# Side-chain replacements in a minibinder for an SLT transglycosylase domain

## The starting design and how it sits

The target is a transglycosylase SLT domain-containing protein from Hyphomicrobiales, and the sequence shown may be just one domain of it. The design is a 64-residue minibinder.

Target: MFKRTLLSLSMAAVILFAAQHEADAGKNIIIKQKVIEVERIIFDTAIRYGIDPKAFHRMAWIESRLNPNAFHPKSKACGLFQFIPSTARHYGLVDCFDPRLNAEAAAQLWLDNVKGLTRRLGRAPSAGELYLAHQQGIGGAAALLANPNKQAISILGRKPVVMNGGLRDMTAAQFADLWISKFKDL

Starting design: MKELTDEQIKKVVKAYRAYVKAWGTPLTPNRAKNLIKQEALDEDDWTEEELEVALKRLMKEVAK

Backbone model:
Amino acid sequence: MFKRTLLSLSMAAVILFAAQHEADAGKNIIIKQKVIEVERIIFDTAIRYGIDPKAFHRMAWIESRLNPNAFHPKSKACGLFQFIPSTARHYGLVDCFDPRLNAEAAAQLWLDNVKGLTRRLGRAPSAGELYLAHQQGIGGAAALLANPNKQAISILGRKPVVMNGGLRDMTAAQFADLWISKFKDL
Amino acid sequence: MKELTDEQIKKVVKAYRAYVKAWGTPLTPNRAKNLIKQEALDEDDWTEEELEVALKRLMKEVAK
């Protein structure tokens, strides 16, 4: 076996490695372009609706990790902001996988929560309080916020608290903070 | 060439049917491939040819 045979094998390995590296670089560029497009949609939609872009982006991250193709078969939640079918029908979301349409519906839902929770609190809600309303409903969020020292189960019932990661003995403030704290660094 | 296992195809069929029941429309081919990736695959290194074969199998199983 001549040294030329060993050199030819080394060149084949280098060529294969270079081809794999180039394919990986191309895939990474496409992934970055898709993320940039989704982030631009979120930002532009937030600006058009007068929503804090950082808060709206945080919500999309929590809901889908910015994946417009997300589908959870058990909950039926779909797309960038994880709409379920009944909520999607309410906001006229005809294609849950379209990130533009999904973000438009989410912005409308966000503003409805602003209106409803502001009315119940008598003040502007924080982004974290809006997310609490998104998860627990406006009425549930308002009741938790108004009664911080009561047991959460006495306000919402045992099933809504326990099924959403609460403990039986949590106060309303402690349970609400499971949602509010996701936005505390904003 | 990678192929879906029987367990993988069962997961994707269940998810596909859950989507159609809840949302009332079939998935487009590209969205069905995305569902295959999310529900069945442990890796992101499937080729487009492998995904097309997986899609054909999914559509055949769903048609049953």

All structures here are predictions, and every effect on binding is computed from them rather than measured.

The binder faces a site made mostly of loops. On its first helix, Ala15 meets target Pro73, Ala18 and Ala22 lie against target Lys76, and Tyr19 touches target Phe71 and Phe97. Binder Trp23 sits in a pocket around target Cys78 and Pro85.

From the following loop, binder Leu27 reaches target Phe97. On the second helix, Arg31 pairs with target Asp95, Asn34 touches target Asn69, Gln38 hydrogen-bonds to the backbone of target Asn69 and Phe71, and Glu39 rests against target Pro73. Farther along, the backbone of binder Asp44 hydrogen-bonds to target Lys27.

Each mutant carries one replacement and is compared with the template, meaning the best design up to that point. Replacements always refer to binder residues.

## Aspartate in place of Trp23

Aspartate in place of Trp23 brings a large predicted loss. The tryptophan lies among target Cys78, Phe83, Ile84, Pro85, Ala88 and Cys96 and hydrogen-bonds to the backbone of Lys76. The model cannot place the mutant reliably, probably because a short, charged side chain leaves this nonpolar pocket unfilled and is costly to strip of water.

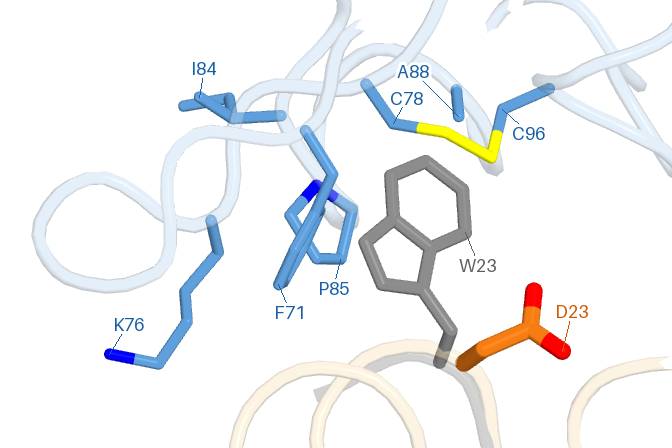
Aspartate in place of Trp23, laid onto the starting pose near target Lys76, Cys78, Pro85 and Cys96, with the old side chain gray, the new one orange and target residues blue. Dashes in these pictures mark polar contacts in a single prediction; some don't hold up in repeat predictions, and the text doesn't count them.

## Valine in place of Ala22

With valine in place of Ala22, the mutant is far less likely to bind, by the model. Alanine's methyl group lies against target Lys76, whereas the mutant has no dependable docked position. The helix may pass too close to the target here to admit a branched side chain.

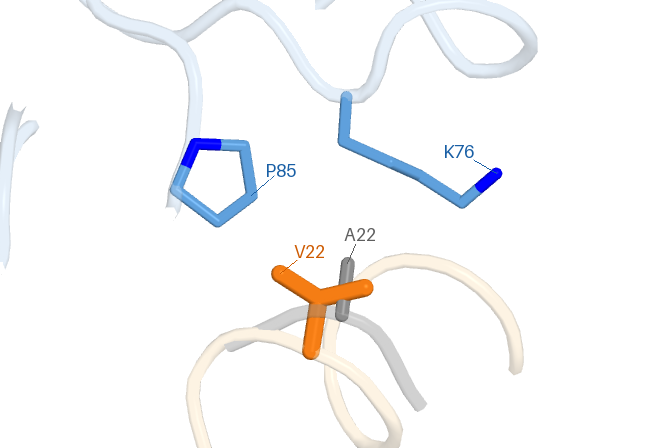
Valine in place of Ala22, with target Lys76 and Pro85.

## Histidine in place of Tyr19

Histidine in place of Tyr19 is predicted to impair binding severely. Tyrosine contacts the rings of target Phe71 and Phe97, and with histidine the arrangement of the complex becomes uncertain. Although also aromatic, histidine is smaller and has a more polar ring, which likely suits these greasy neighbors poorly.

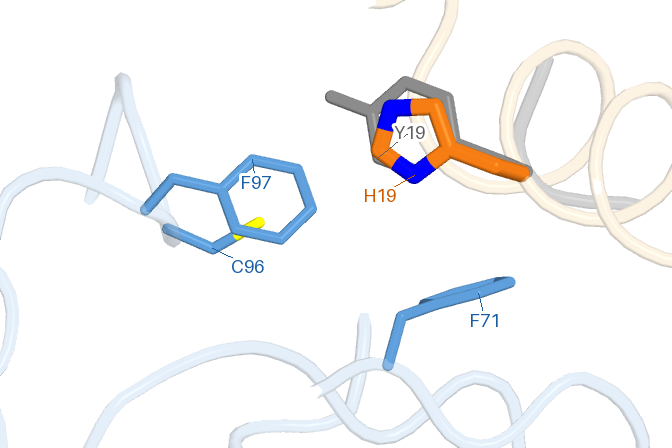
Histidine in place of Tyr19, with target Phe71, Cys96 and Phe97.

## Glutamate in place of Leu35

The mutant with glutamate in place of Leu35 comes out behind in the prediction. Both side chains only graze target Phe71. Elsewhere, binder Asp45 gains a salt bridge to target Lys27, while binder Glu39 loses touch with Pro73. A charge beside the Phe71 ring may be unfavorable, though the direct contacts say little about the cause.

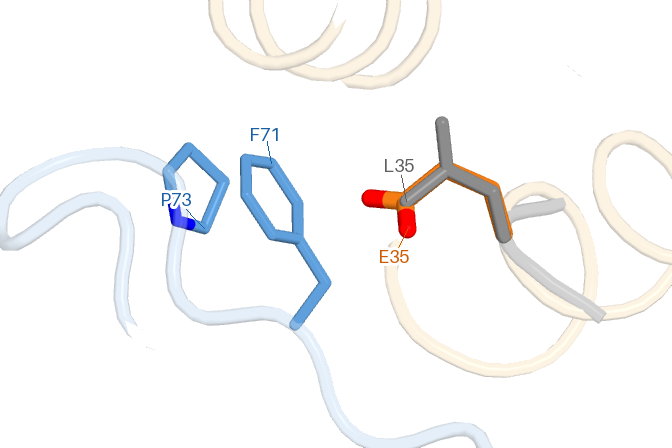
Glutamate in place of Leu35, with target Phe71 and Pro73.

## Methionine in place of Glu39

Methionine in place of Glu39 gives a predicted gain. Like glutamate, it rests against target Pro73, but its uncharged chain is plausibly a better partner for proline's hydrocarbon ring. The rest of the helix also engages further: binder Leu35 and Gln38 settle against target Phe71, and Asn34 hydrogen-bonds to target Asn69. This mutant becomes the template.

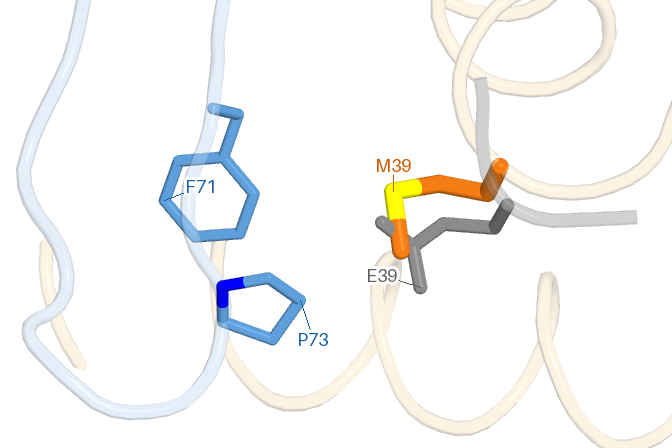
Methionine in place of Glu39, with target Phe71 and Pro73.

## Phenylalanine in place of Gln38

Phenylalanine in place of Gln38 is predicted to improve binding. In the template, glutamine touches target Phe71 and hydrogen-bonds to its backbone. Phenylalanine gives up that bond but spreads over Asn69, Ala70 and Phe71, and binder Ala15 now reaches Phe71 too. Broader coverage of the loop seems to outweigh the lost hydrogen bond. Phe38 joins Met39 in the template.

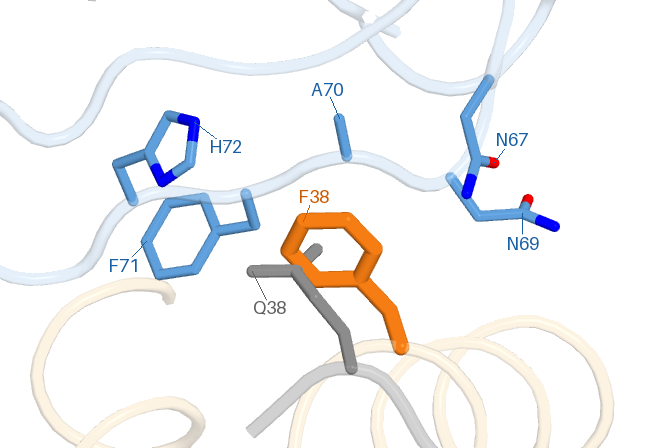
Phenylalanine in place of Gln38, with target Asn67, Asn69, Ala70, Phe71 and His72.

## Phenylalanine in place of Tyr19

With phenylalanine in place of Tyr19, the mutant comes out ahead in the prediction. The ring keeps its contacts with target Phe71 and Phe97 and adds Cys96. Tyrosine's hydroxyl has no hydrogen bond to the target, so removing it probably lets the ring sit more comfortably in nonpolar surroundings. The template now carries Phe19, Phe38 and Met39.

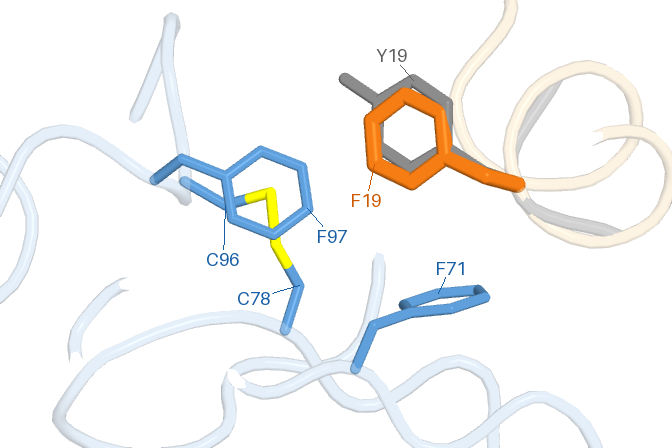
Phenylalanine in place of Tyr19, with target Phe71, Cys78, Cys96 and Phe97.

## Tyrosine in place of Leu35

A large predicted loss follows from tyrosine in place of Leu35. Leucine by now lies against target Phe71, and the model finds no convincing way to dock the mutant. Taken with the glutamate result, this suggests a spot suited to a moderate, nonpolar side chain, with little tolerance for charge or a long ring.

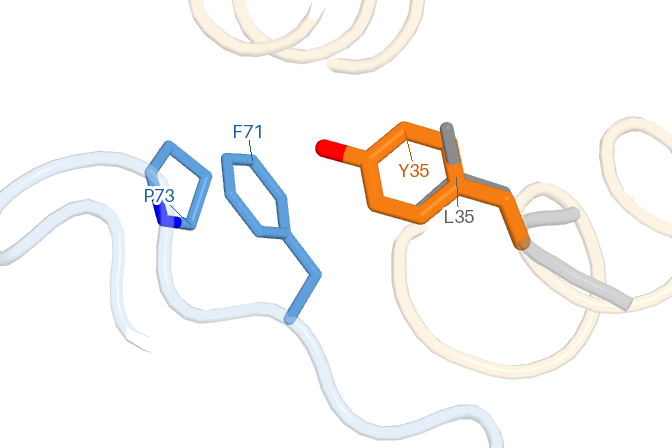
Tyrosine in place of Leu35, with target Phe71 and Pro73.

## Alanine in place of Asn34

Alanine in place of Asn34 makes the mutant less likely to bind, by the model. Both residues touch target Asn69, and the hydrogen bond seen earlier is already absent from this template, so the contacts do not explain the loss. Asparagine may simply offer a fuller, more polar surface to its neighbor.

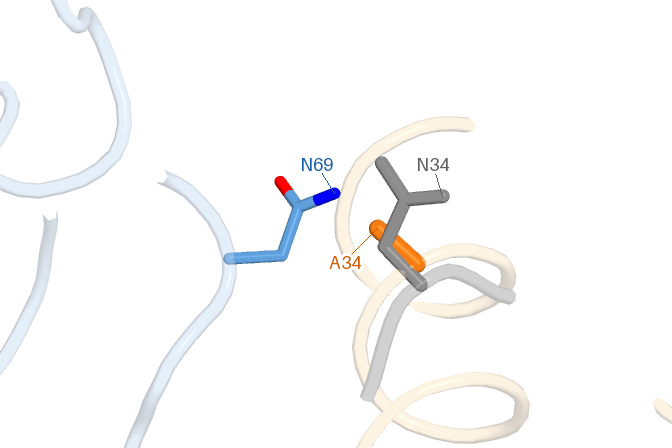
Alanine in place of Asn34, with target Asn69.

## Valine in place of Ala18

Valine in place of Ala18 leaves predicted binding about the same. The template's alanine touches target Phe71, Pro73 and Lys76, and valine keeps Pro73 and Lys76 but loses Phe71. There appears to be more room here than at position 22, one helical turn away, but using it brings no clear benefit. The template keeps alanine.

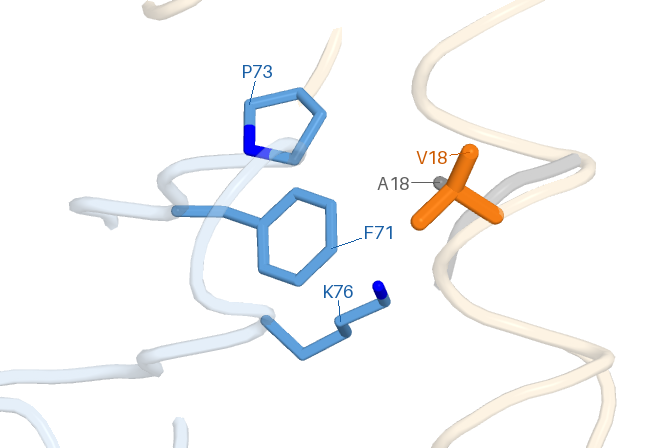
Valine in place of Ala18, with target Phe71, Pro73 and Lys76.

## Phenylalanine in place of Trp23

The mutant with phenylalanine in place of Trp23 falls far behind in the prediction. The smaller ring still reaches target Cys78, Pro85 and Cys96, but loses Phe83, Ile84, Ala88 and the hydrogen bond to the Lys76 backbone. Aromatic character alone seems insufficient. Tryptophan offers both a broad double ring and an NH donor, and this mutant cannot tell us which matters more.

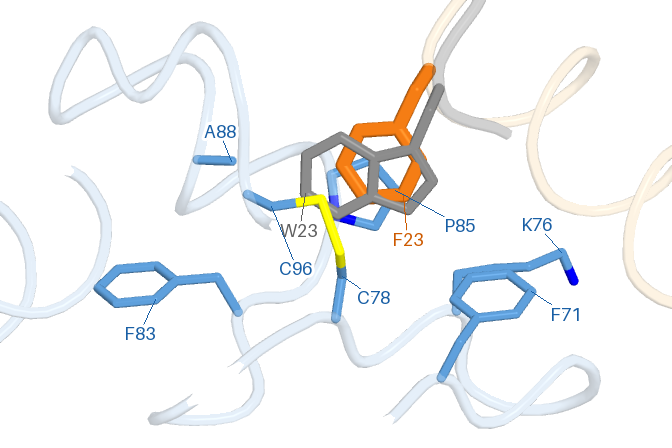
Phenylalanine in place of Trp23, with target Lys76, Cys78, Phe83, Pro85, Ala88 and Cys96.

## Methionine in place of Arg31

Methionine in place of Arg31 is predicted to impair binding greatly. Arginine forms a salt bridge with target Asp95 while lying against Phe97. Methionine touches both but cannot pair with the charge, and binder Ala18 also loses contact with target Lys76. The missing salt bridge is the likeliest cause, since a long nonpolar chain fails to compensate.

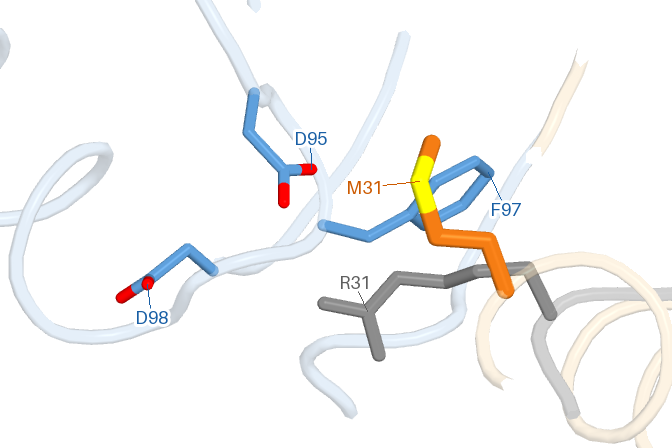
Methionine in place of Arg31, with target Asp95, Phe97 and Asp98.

## Leucine in place of Ala22

Leucine in place of Ala22 produces a large predicted loss. The alanine contact with target Lys76 gives way to a complex the model cannot settle. Leucine favors helices more than valine does, yet both fare badly, which points to lack of space as the shared problem.

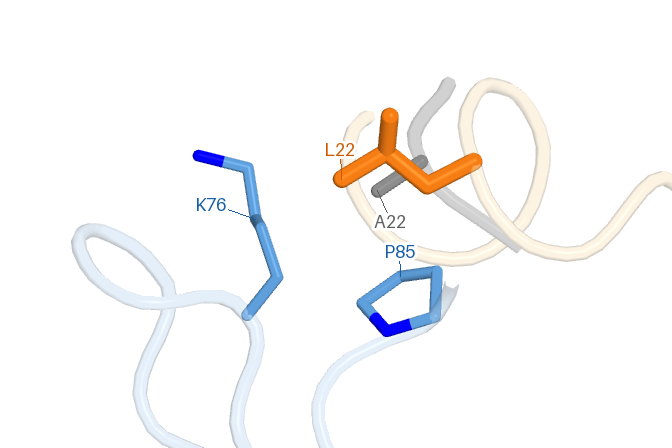
Leucine in place of Ala22, with target Lys76 and Pro85.

## Serine in place of Phe19

By the model, serine in place of Phe19 makes binding much less likely. Phenylalanine spans target Phe71, Cys96 and Phe97, while the mutant yields no trustworthy complex. A small, polar serine would presumably leave a gap in the middle of this hydrophobic cluster.

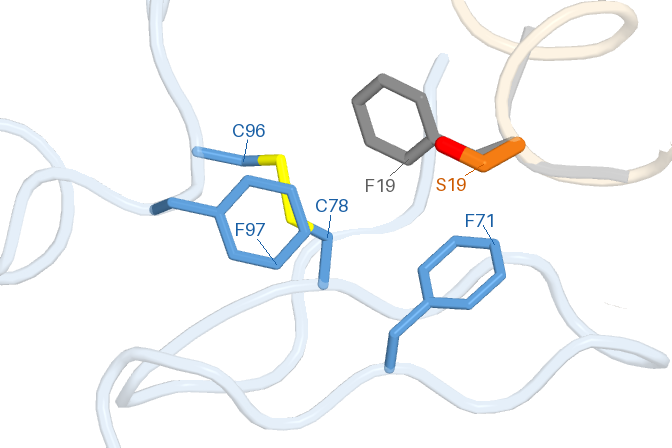
Serine in place of Phe19, with target Phe71, Cys78, Cys96 and Phe97.

## Tryptophan in place of Leu27

With tryptophan in place of Leu27, the mutant comes out far behind in the prediction. Leucine reaches from the binder's loop to target Phe97, but tryptophan makes no consistent contact with the target. The bulky ring probably cannot occupy leucine's place, so its extra hydrophobic surface goes unused.

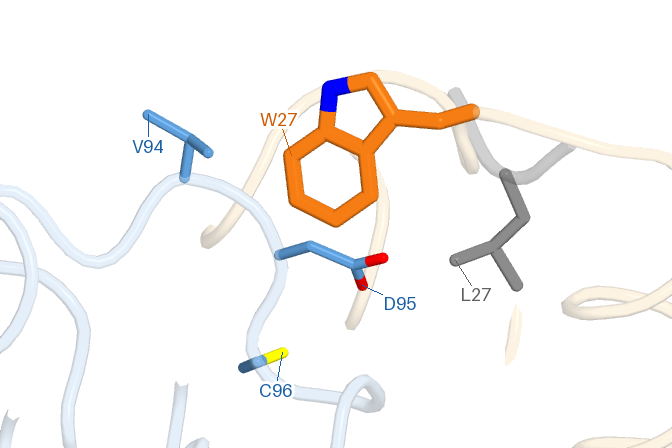
Tryptophan in place of Leu27, with the template laid onto the mutant's pose near target Val94, Asp95 and Cys96.

## Methionine in place of Phe19

The predicted loss from methionine in place of Phe19 is large. The ring's contacts with target Phe71, Cys96 and Phe97 give way to an uncertain placement of the binder. Methionine is hydrophobic but flexible and lacks a flat face. Along with histidine and serine, it suggests that this position needs a six-membered aromatic ring, as in phenylalanine or tyrosine.

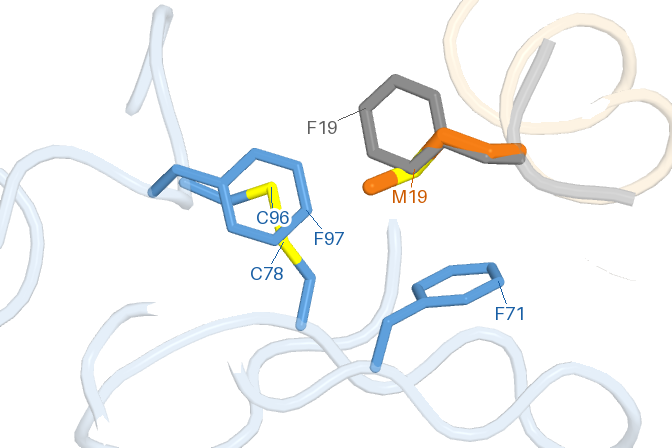
Methionine in place of Phe19, with target Phe71, Cys78, Cys96 and Phe97.

## Valine in place of Arg31

Valine in place of Arg31 is predicted to impair binding sharply. It has neither arginine's charge for target Asp95 nor its long reach along Phe97, and no reliable binding arrangement emerges. As with methionine, the result fits a need for positive charge here.

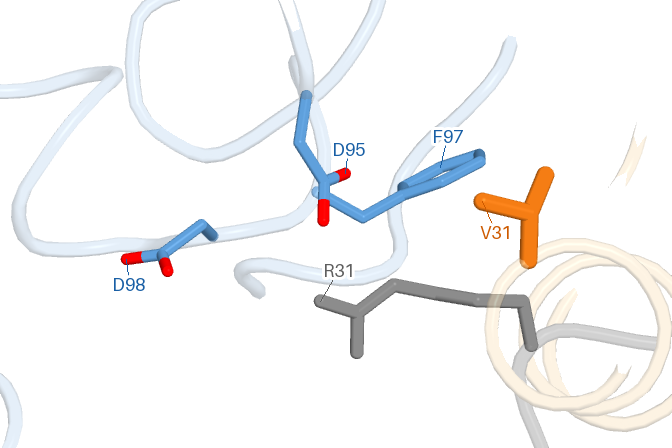
Valine in place of Arg31, with target Asp95, Phe97 and Asp98.

## Tryptophan in place of Phe38

Tryptophan in place of Phe38 comes out about level in the prediction. In this template, phenylalanine covers target Asn67, Asn69, Ala70 and Phe71. Tryptophan covers the same residues and adds a hydrogen bond to the Phe71 backbone. Covering the loop seems to be what counts, with the bond adding little. Phenylalanine stays.

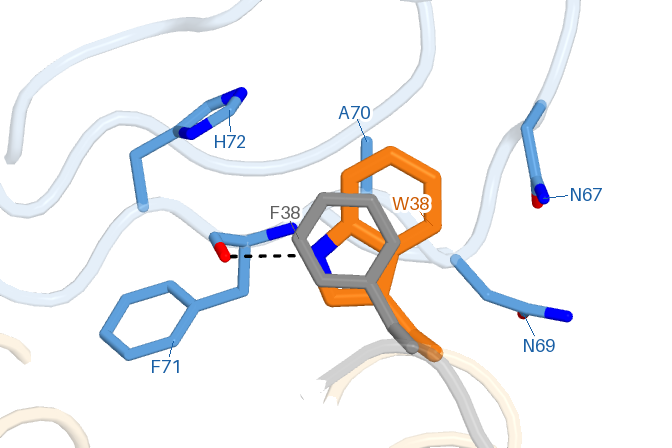
Tryptophan in place of Phe38, with target Asn67, Asn69, Ala70, Phe71 and His72.

## The resulting design

The best design overall has methionine in place of Glu39, phenylalanine in place of Gln38 and phenylalanine in place of Tyr19. It comes out far ahead of the starting design in the prediction, and its interface is modelled with confidence.

Final design: MKELTDEQIKKVVKAYRAFVKAWGTPLTPNRAKNLIKFMALDEDDWTEEELEVALKRLMKEVAK

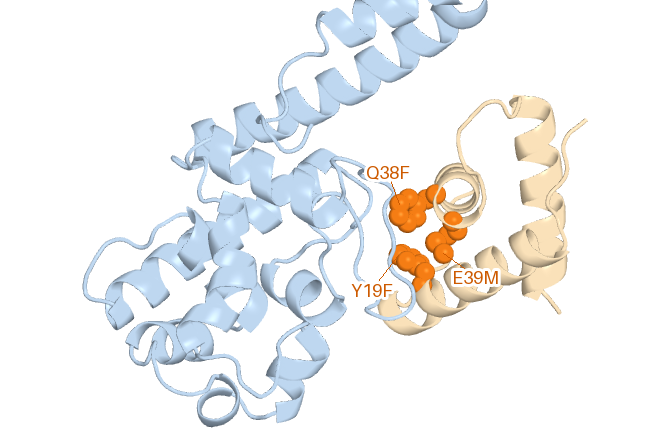
The whole final complex, with the target pale blue, the binder pale orange and the side chains that differ from the start shown as orange spheres.

## What this target wants from a binder

The predictions favor an aromatic core. Binder position 23 does best with tryptophan, which fills the pocket around target Cys78 and Pro85 and bonds to the Lys76 backbone. Position 19 does best with phenylalanine, set against target Phe71, Cys96 and Phe97. Position 38 takes phenylalanine or tryptophan over the target loop from Asn67 to Phe71.

Around that core, the model prefers methionine at 39 against target Pro73, leucine at 35 against Phe71 and leucine at 27 against Phe97. Some polar residues are favored too: arginine at 31 for its salt bridge to target Asp95, and asparagine over alanine at 34 beside target Asn69. Position 22 appears to need a side chain as small as alanine, while 18 also accepts valine.

The predictions argue against shrinking the rings at 19 and 23, neutralizing 31, adding bulk at 22, 27 or 35, and placing acidic side chains at 23, 35 or 39. Added hydrophobic surface is expected to help only where its shape fits the target.